# Antibody substitutions against a two-component response regulator

The target is a two-component system response regulator from Candidatus Omnitrophica bacterium CG11_big_fil_rev_8_21_14_0_20_42_13.

Target sequence: MTDKKRILIVEDEKAMVDMLTIRLAKDGNYEIISAYDGQEGLQMAQKQNPDLIILDLMLPKLDGYKVCRMLKFSDIHKNIPIIIYSARTQEHDKKLAQECGADAYIPKTLGQSVLVDKIKKILSS

Starting antibody Fv, numbered sequentially along each chain: VH: QVQLQESGPGLVKPSETLSLTCTVSGSSSSYIEWHWVRQPPGKGLEGLGVISLTGYISYNSALMSRVTISKDNSKSQVSLKMSSLTAADTAVYYCARVSVPGFMDVWGQGTTVTVSS VL: DIQMTQSPSSLSASLGDRVTISCSASQGISNAVNWYQQKPDGTVKLLIYYASKLQSGVPSRFSGSGSGTDYTLTISSLQPEDIATYYCQQDLDSLPTFGGGTKLEIK

Here is the predicted structure of the unmutated complex.
């Protein structure tokens, strides 16, 4: 069997996690793991070493900026691609995400197909 | 370079509400979160709470019924209110900031608050 | 809340000595630990963040290490200006807690 790419979804709304999981299962052969707050997301990223992280900004315990920054300061985990997938749409949010080291910023308003296409592009590198 | 300065009353009476502000000046570097920390005389540092850029607020569980943290981006200020003061609340109060692209790196000089009749 | 147990509470050492200060967390904290120096005048500055990253402007004699629940701050060669109280702090969740502090004096 071919290698599955492991995607971590960090999102506090279970319904959103479920919808993304279903969409990704239809569009590719991925192993989906999920975290529902920033503390869990950071710990799972470090322990499970995913191939890509989908990260919401508005998270309990640690917000997505802090999760992103902590992972990108790690010599071990800094190379894990991080896509910020957020309802926040202001230009300063995108700039701050870039400063924290995010590999992409996709507003939730652009829809899931934009996210799926970005995932494919990053993982096919 | 960003600079932080705490301000507020030095002496307050028991049962009153403490109100402190932290004013930010200097370079316009981005930030992720603000902290309030205190230190009673002869004791260690005690975190009071955090407010993040996204608006998430967390309070020290022992104090959360009495503490409110807020921010005002238009004034570049973060505020702490603490109600129902007792002598045990006598301390030096600090604000601190987590800056981007750096890490938690900027502390104010601290302001002394004495709670006495 | 995550509790940080710091040891020793005080320490005397000679100039040039290697000094090690320890912190233990009540649960794994995934390297989300910072170390601070508080000078006798009360000023506080960040030394180490994310367990082992040296803050800009901090002398290289300071280093941090550890994983899981156990973390250390090391001063490789003690200098006179290192008279201070040192604190660890967990930064894993938004309820930051500090260790009890280590007061460092020079013999």
């Amino acid at each position: 069997m071919t290698d599955k790419k492991r995607i971590l979804i960090v999102e506090d709304e279970k319904a959103m996690v479920d919808m993304l999981t279903i969409r990704l299962a239809k569009d590719g052969n991925y192993e989906i793991i999920s975290a529902y707050d920033g503390q869990e997301g950071l710990q799972m990223a470090q322990k499970q070493n995913p191939d890509l992280i989908i990260l919401d900004l508005m998270l309990p315990k640690l917000d997505g900026y802090k999760v992103c920054r902590m992972l990108k300061f790690s010599d071990i985990h800094k190379n894990i691609p991080i896509i910020i997938y957020s309802a926040r749409t202001q230009e300063h949010d995108k700039k701050l995400a870039q400063e924290c080291g995010a590999d992409a910023y996709i507003p939730k308003t652009l829809g899931q197909s934009v996210l799926v296409d970005k995932i494919k592009k990053i993982l096919s590198s | 370079q960003v600079q932080l300065q705490e301000s507020g009353p030095g002496l307050v009476k028991p049962s009153e509400t403490l109100s402190l502000t932290c004013t930010v000046s200097g370079s316009s570097s981005s930030y992720i979160e603000w902290h309030w920390v205190r230190q009673p005389p002869g004791k260690g540092l005690e975190g009071l709470g955090v407010i993040s850029l996204t608006g998430y607020i967390s309070y020290n569980s022992a104090l959360m019924s009495r503490v409110t943290i807020s921010k005002d981006n238009s004034k570049s200020q973060v505020s702490l209110k603490m109600s129902s003061l007792t002598a045990a609340d006598t301390a030096v109060y600090y604000c601190a900031r987590v800056s981007v692209p750096g890490f938690m790196d900027v502390w104010g000089q601290g302001t002394t608050v004495t709670v006495s009749s | 809340d995550i509790q940080m147990t710091q040891s020793p509470s005080s320490l005397s050492a000679s100039l040039g000595d290697r000094v090690t200060i320890s912190c233990s967390a009540s649960q794994g904290i995934s390297n989300a630990v910072n170390w601070y120096q508080q000078k006798p005048d009360g000023t506080v500055k960040l030394l180490i963040y994310y367990a082992s990253k040296l803050q800009s402007g901090v002398p290289s004699r300071f280093s941090g290490s550890g994983s899981g629940t156990d973390y250390t701050l090391t001063i490789s060669s003690l200098q006179p200006e290192d008279i201070a109280t040192y604190y660890c702090q967990q930064d894993l969740d938004s309820l930051p807690t500090f260790g009890g502090g280590t007061k460092l004096e020079i013999k």

Every structure and binding outcome described here is a computational prediction, with nothing measured.

## The loops around target Glu99 and Met58

The first variant carries heavy p.Ser30Asn in CDR-H1, where serine hydrogen-bonds to target Glu99. Scoring places its predicted binding level with the starting design, which remains the reference. Asparagine keeps the bond and adds contact with target Leu96, suggesting that either small polar side chain serves.

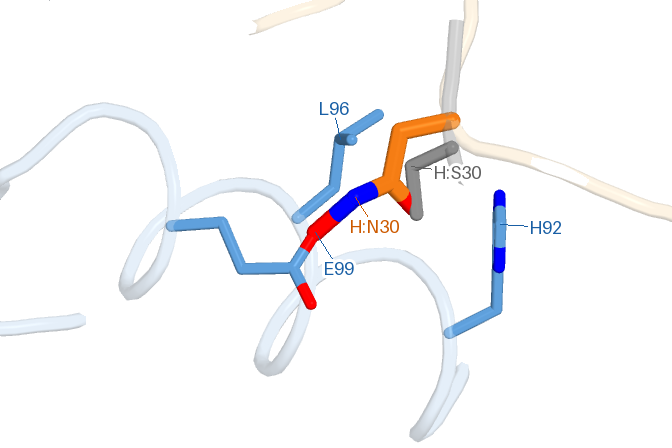
Heavy p.Ser30Asn near target His92, Leu96 and Glu99, with the old side chain gray, the new one orange and target residues blue. The close-ups each come from a single predicted structure, whose polar contacts are dashed; only those that persist from model to model count as bonds in the text.

The next variant combines heavy p.Tyr31Asn, heavy p.Phe103Tyr and light p.Gln27Lys. Heavy Phe103 rests against target Phe73, while heavy Tyr31 and light Gln27 graze target Leu96 and Gln39, respectively. Think of this set as a predicted downgrade, so the reference stays. No reliable pose emerges to explain the loss.

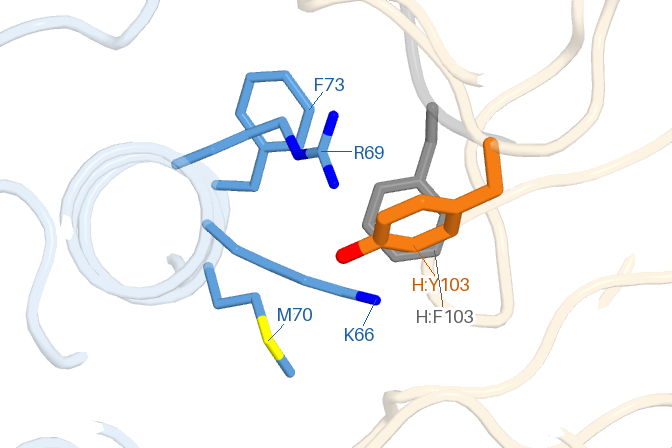
Heavy p.Phe103Tyr near target Lys66, Arg69, Met70 and Phe73.

Heavy p.Ser30Asn returns with heavy p.Thr54Asn and light p.Leu92Phe. Heavy Ser30 bonds to target Glu99, heavy Thr54 in CDR-H2 lies against target Met58 and Tyr65, and light Leu92 in CDR-L3 meets target Gln39. Predicted affinity stands above that of the reference, and all three are carried forward. Heavy Asn54 keeps the Met58 contact and hydrogen-bonds to the target Leu57 backbone, whereas light Phe92 only brushes Gln39. Since heavy p.Ser30Asn was neutral alone, the gain probably involves the other substitutions, perhaps through that new bond.

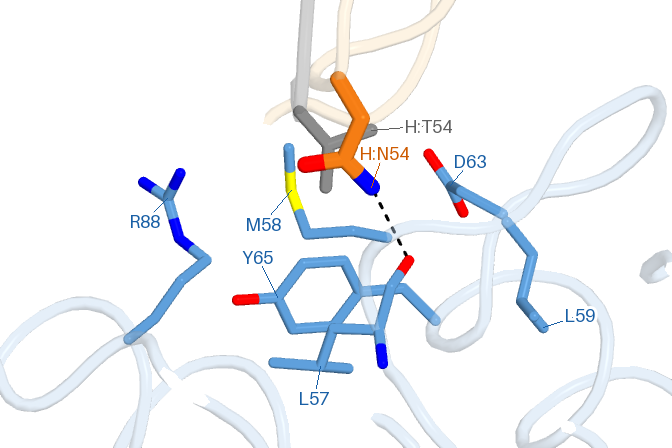
Heavy p.Thr54Asn near target Leu57, Met58, Tyr65 and Arg88.

## Around target Met70 and Lys66

Heavy p.Ser29Tyr and light p.Ala32Met replace CDR1 residues that just reach target His92 and Met70, respectively. Scoring puts the pair far below the reference in predicted binding, and it is dropped. The complex cannot be modelled confidently. Both substitutions add bulk, so crowding is one possible cause.

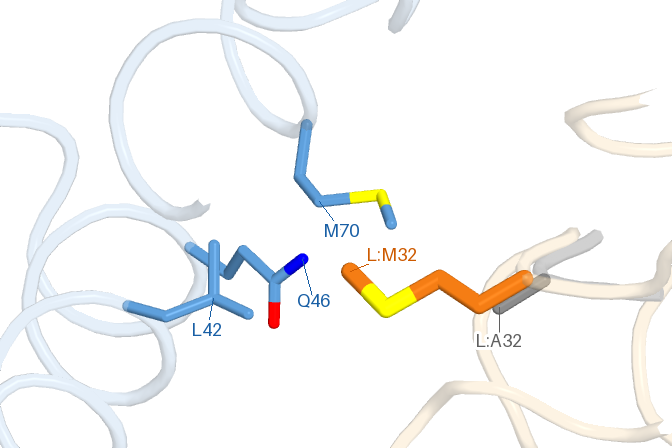
Light p.Ala32Met near target Leu42, Gln46 and Met70.

Next come heavy p.Glu33Arg, light p.Asp93Ser and light p.Ser94Ile. Heavy Glu33 forms a salt bridge with target Lys66. Light Asp93 skims target Gln39 and Leu62, while light Ser94 touches target Lys61 and bonds through its backbone to Gln39. Think of the trio as a large predicted downgrade, leaving the reference unchanged. The pose is uncertain, but arginine could put a repelling positive charge beside Lys66.

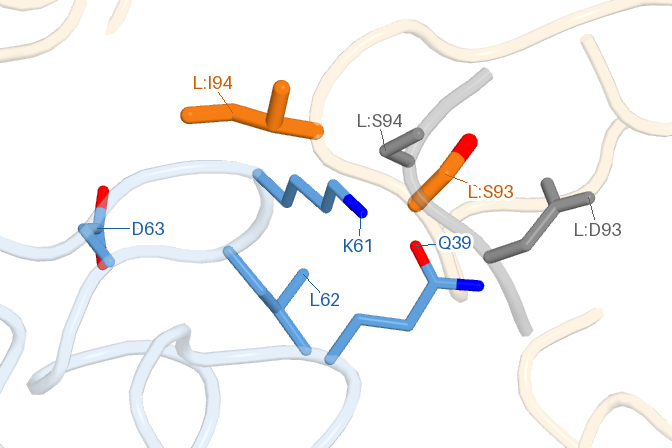
Light p.Ser94Ile and p.Asp93Ser near target Gln39, Lys61, Leu62 and Asp63.

Another variant joins heavy p.Glu33Asp, p.Leu53Tyr and p.Tyr56Asn. Heavy Glu33 pairs with target Lys66, heavy Leu53 leans on target Tyr65, and heavy Tyr56 covers target Met58, Leu59 and Pro60. Expected affinity falls far below that of the reference, and none is kept. With no dependable pose, the shorter acid, the added bulk and the lost aromatic cover are all possible causes.

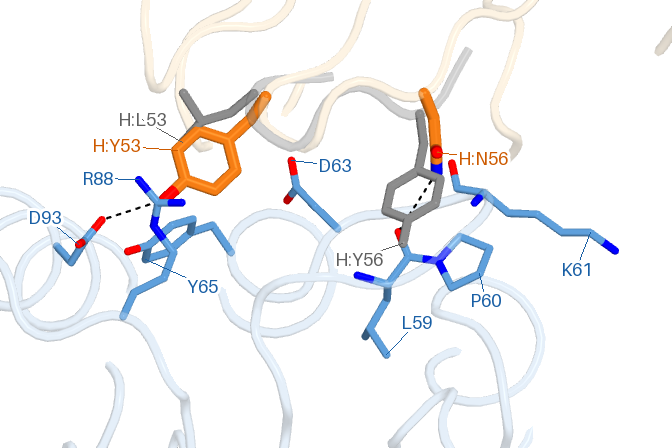
Heavy p.Leu53Tyr and p.Tyr56Asn near target Leu59, Pro60, Lys61 and Tyr65.

## Around target Phe73 and the neighboring helices

Heavy p.Asn30His is tried with heavy p.Pro101Tyr and light p.Lys53Trp. Heavy Asn30 bonds to target Glu99, and both heavy Pro101 in CDR-H3 and light Lys53 in CDR-L2 contact target Phe73. Scoring leaves predicted binding far below the reference, which is retained. Heavy His30 trades the bond for contact with target His92. Heavy Tyr101 meets Phe73 and bonds through its backbone to target Arg69, but light Trp53 finds no lasting partner. Heavy Glu33 also sits near the like-charged target Asp63. The larger rings may fit this surface poorly.

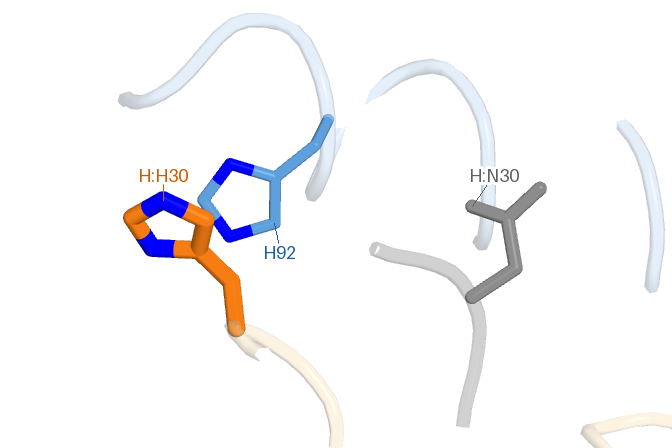
Heavy p.Asn30His near target His92, with the old binder laid onto the new pose.

Heavy p.Gly102Ala and p.Phe103Trp alter CDR-H3 residues with no stable target contact in the reference. They accompany light p.Tyr50Glu, where tyrosine lies against target Phe73 and Ser74. Think of these as a predicted downgrade, also set aside. Heavy Ala102 grazes target Arg69, and heavy Trp103 meets Arg69 and target Lys66. Light Glu50 gains a salt bridge to Arg69 and a bond to the Ser74 backbone, but light Tyr49 leaves Phe73 and light Ser94 leaves target Lys61. The new contacts may not repay the disturbed packing.

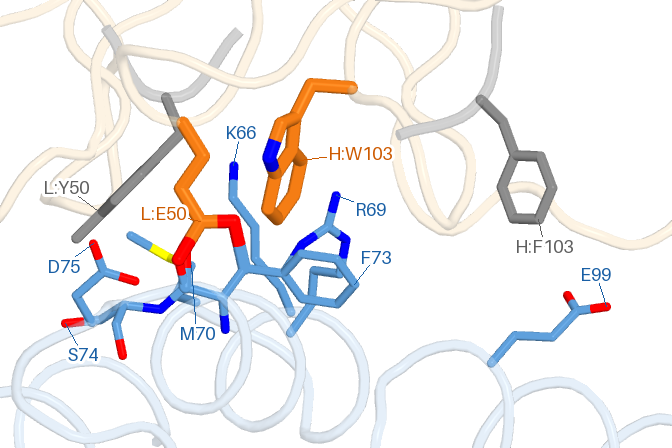
Light p.Tyr50Glu and heavy p.Phe103Trp near target Lys66, Arg69, Phe73 and Ser74.

Heavy p.Ser29Thr and light p.Lys53Arg change residues that brush target His92 and rest on target Phe73, respectively. Predicted affinity stands level with that of the reference, which stays. Heavy Thr29 makes no persistent contact, while light Arg53 preserves the packing, probably because it is long and flexible like lysine. Heavy Glu33 loses its salt bridge, possibly offset by heavy Tyr31 meeting His92 and heavy Leu53 meeting target Met58.

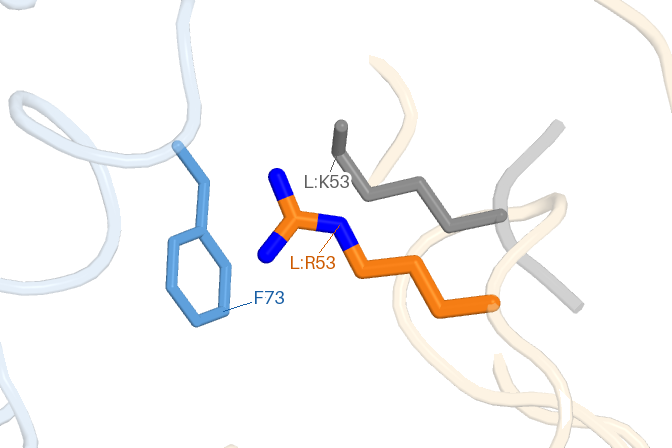
Light p.Lys53Arg beside target Phe73.

Heavy p.Asn30Gly, p.Glu33Val and p.Asn54Ala replace the residues that bond to target Glu99, Lys66 and the Leu57 backbone, respectively. Scoring places predicted binding about level with the reference, so nothing is adopted. Those bonds disappear, though heavy Ala54 still touches target Met58. The pose shifts, and heavy Tyr31 now bonds to target Asp63 and lies against target Tyr65. This rearrangement may compensate, implying that none of the lost bonds is indispensable.

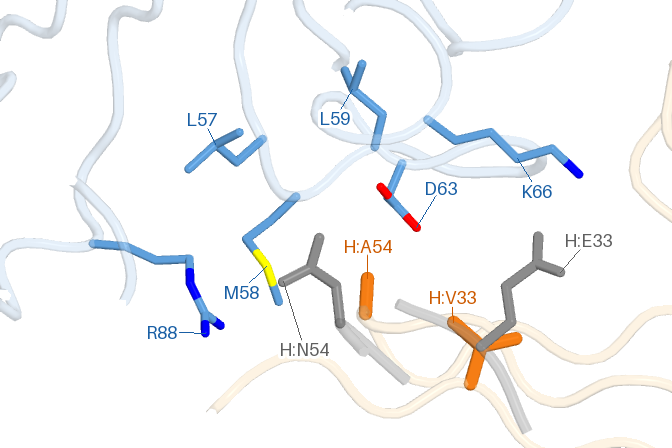
Heavy p.Asn54Ala and p.Glu33Val near target Leu57, Met58, Asp63 and Lys66.

## The CDR3 loops and their surroundings

Light p.Asp93Ser now accompanies light p.Ser94Tyr. Light Asp93 skims target Gln39 and Leu62, and light Ser94 contacts Gln39 and target Lys61. Think of this pair as a predicted upgrade, and as the new reference. Light Ser93 remains peripheral, but light Tyr94 lies along the target loop from Pro60 to Asp63, hydrogen-bonding to the backbone at Leu59, Lys61 and Asp63. A broad ring with a hydroxyl plausibly suits this exposed backbone, although tyrosine is not tested alone.

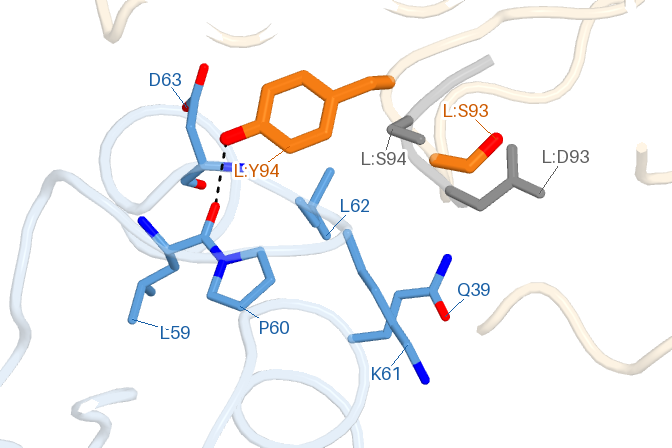
Light p.Ser94Tyr and p.Asp93Ser near target Leu59 to Asp63, with the old binder laid onto the new pose.

Heavy p.Val100Ile and p.Pro101Asp come with light p.Asp91Gly. Both heavy residues bond through their backbones to target Arg69, and heavy Val100 also contacts target Leu96, Glu99 and Cys100. Light Asp91 touches target Met70 and forms a salt bridge with target Lys66. Modelled affinity rises above that of the reference, and all three are kept. Heavy Ile100 nestles against target Tyr65 and Cys100, while heavy Asp101 forms a salt bridge with Arg69 and touches target Phe73. Light Gly91 gives up the Lys66 bridge. The new charge pairing and hydrophobic fit may together outweigh that loss.

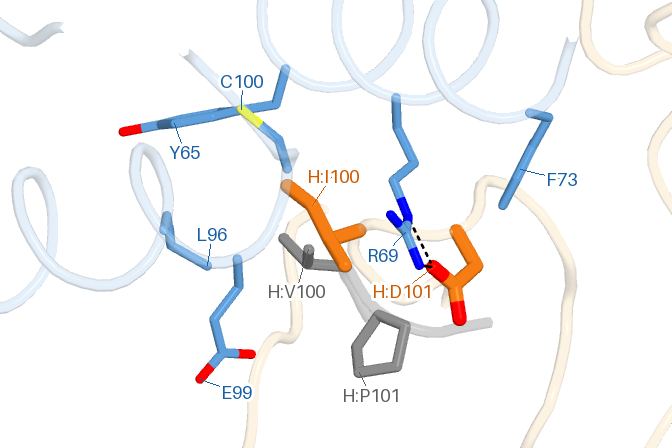
Heavy p.Val100Ile and p.Pro101Asp near target Tyr65, Arg69, Phe73 and Cys100.

Light p.Pro96Val alters a CDR-L3 residue with no sustained target contact. Scoring places predicted binding above the reference, so this variant takes over. Valine makes no steady contact either, leaving the gain unexplained by contacts. Removing proline's backbone constraint might let the loop settle better.

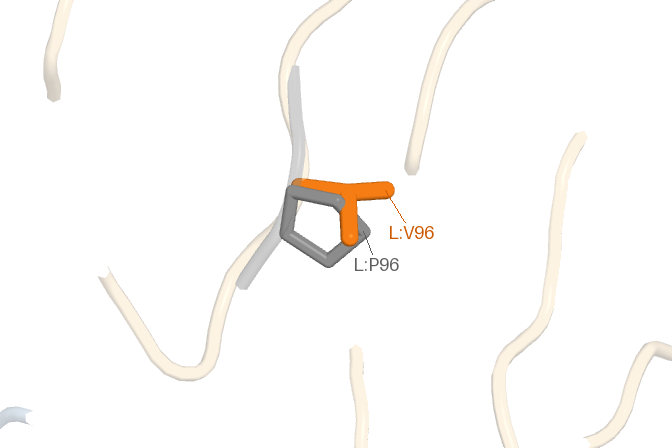
Light p.Pro96Val, with no target residue close enough to draw.

Light p.Val33Leu changes a CDR-L1 residue that also lacks lasting contact with the target. Think of it as neutral for predicted binding, with the reference keeping valine. Leucine likewise stays off the interface, and the antibody apparently accommodates either hydrophobic side chain.

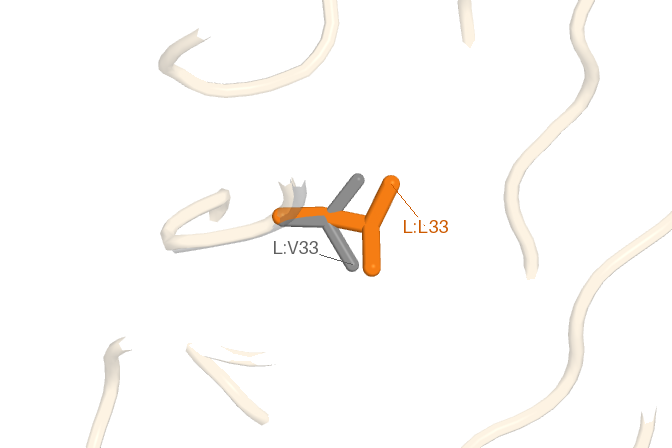
Light p.Val33Leu, with no target residue near enough to show.

Heavy p.Glu33Asp reappears with light p.Ser30Arg and p.Tyr94Leu. Heavy Glu33 pairs with target Lys66, light Ser30 bonds to target Gln46 and touches target Leu42, and light Tyr94 follows the target loop from Leu59 to Asp63. Predicted affinity stands far below that of the reference, and the set is discarded. No trustworthy pose results. Leucine lacks tyrosine's ring and hydroxyl, arginine may crowd Gln46, and aspartate has less reach, but their effects cannot be separated.

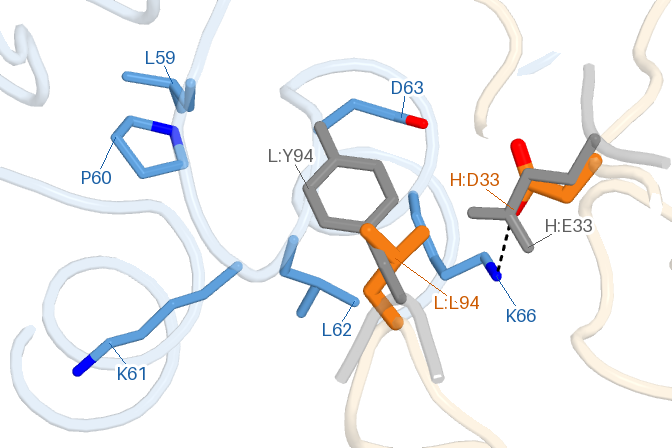
Light p.Tyr94Leu and heavy p.Glu33Asp near target Leu59 to Asp63 and Lys66.

## What this target favors

The best design is the reference that gained light p.Pro96Val. It also carries heavy p.Ser30Asn, p.Thr54Asn, p.Val100Ile and p.Pro101Asp, and light p.Asp91Gly, p.Leu92Phe, p.Asp93Ser and p.Ser94Tyr. Its interface is confidently modelled, and its predicted binding is far better than at the start.

Final sequences: VH: QVQLQESGPGLVKPSETLSLTCTVSGSSSNYIEWHWVRQPPGKGLEGLGVISLNGYISYNSALMSRVTISKDNSKSQVSLKMSSLTAADTAVYYCARVSIDGFMDVWGQGTTVTVSS VL: DIQMTQSPSSLSASLGDRVTISCSASQGISNAVNWYQQKPDGTVKLLIYYASKLQSGVPSRFSGSGSGTDYTLTISSLQPEDIATYYCQQGFSYLVTFGGGTKLEIK

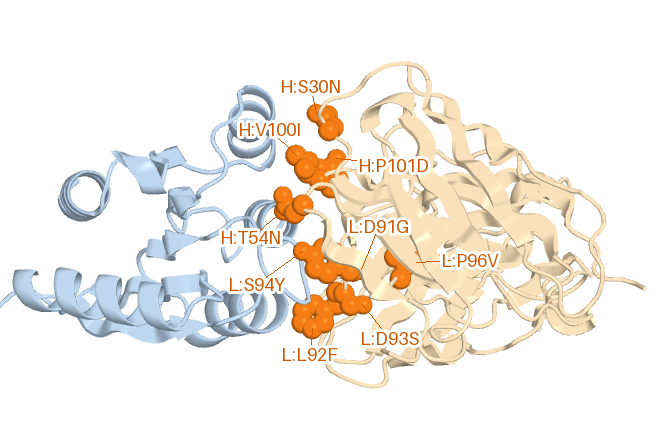
The whole final complex, with the target pale blue, the binder pale orange and side chains that differ from the start as orange spheres.

The predictions favor tyrosines at heavy 56 and light 94 along the target loop from Met58 to Asp63, with polar heavy Asn54 bonding to target Asp63 and Arg88. They favor hydrophobic heavy Ile32 and Ile100 around target Tyr65, and acidic heavy Glu33 and Asp101 facing target Lys66 and Arg69, though the Lys66 bridge appears replaceable. Target Phe73 suits light Tyr49 and Tyr50, plus lysine or arginine at light 53. Small light Ser30 and Ala32 fit beside target Gln46 and Met70, light Phe92 covers target Gln39 and Leu42, and valine is preferred over proline at light 96.

The predictions argue against combinations that put arginine or aspartate at heavy 33, add bulk at light 30, 32 or 53, or remove the interface tyrosines. Those substitutions all occur in groups, so each warning is tentative for any single position.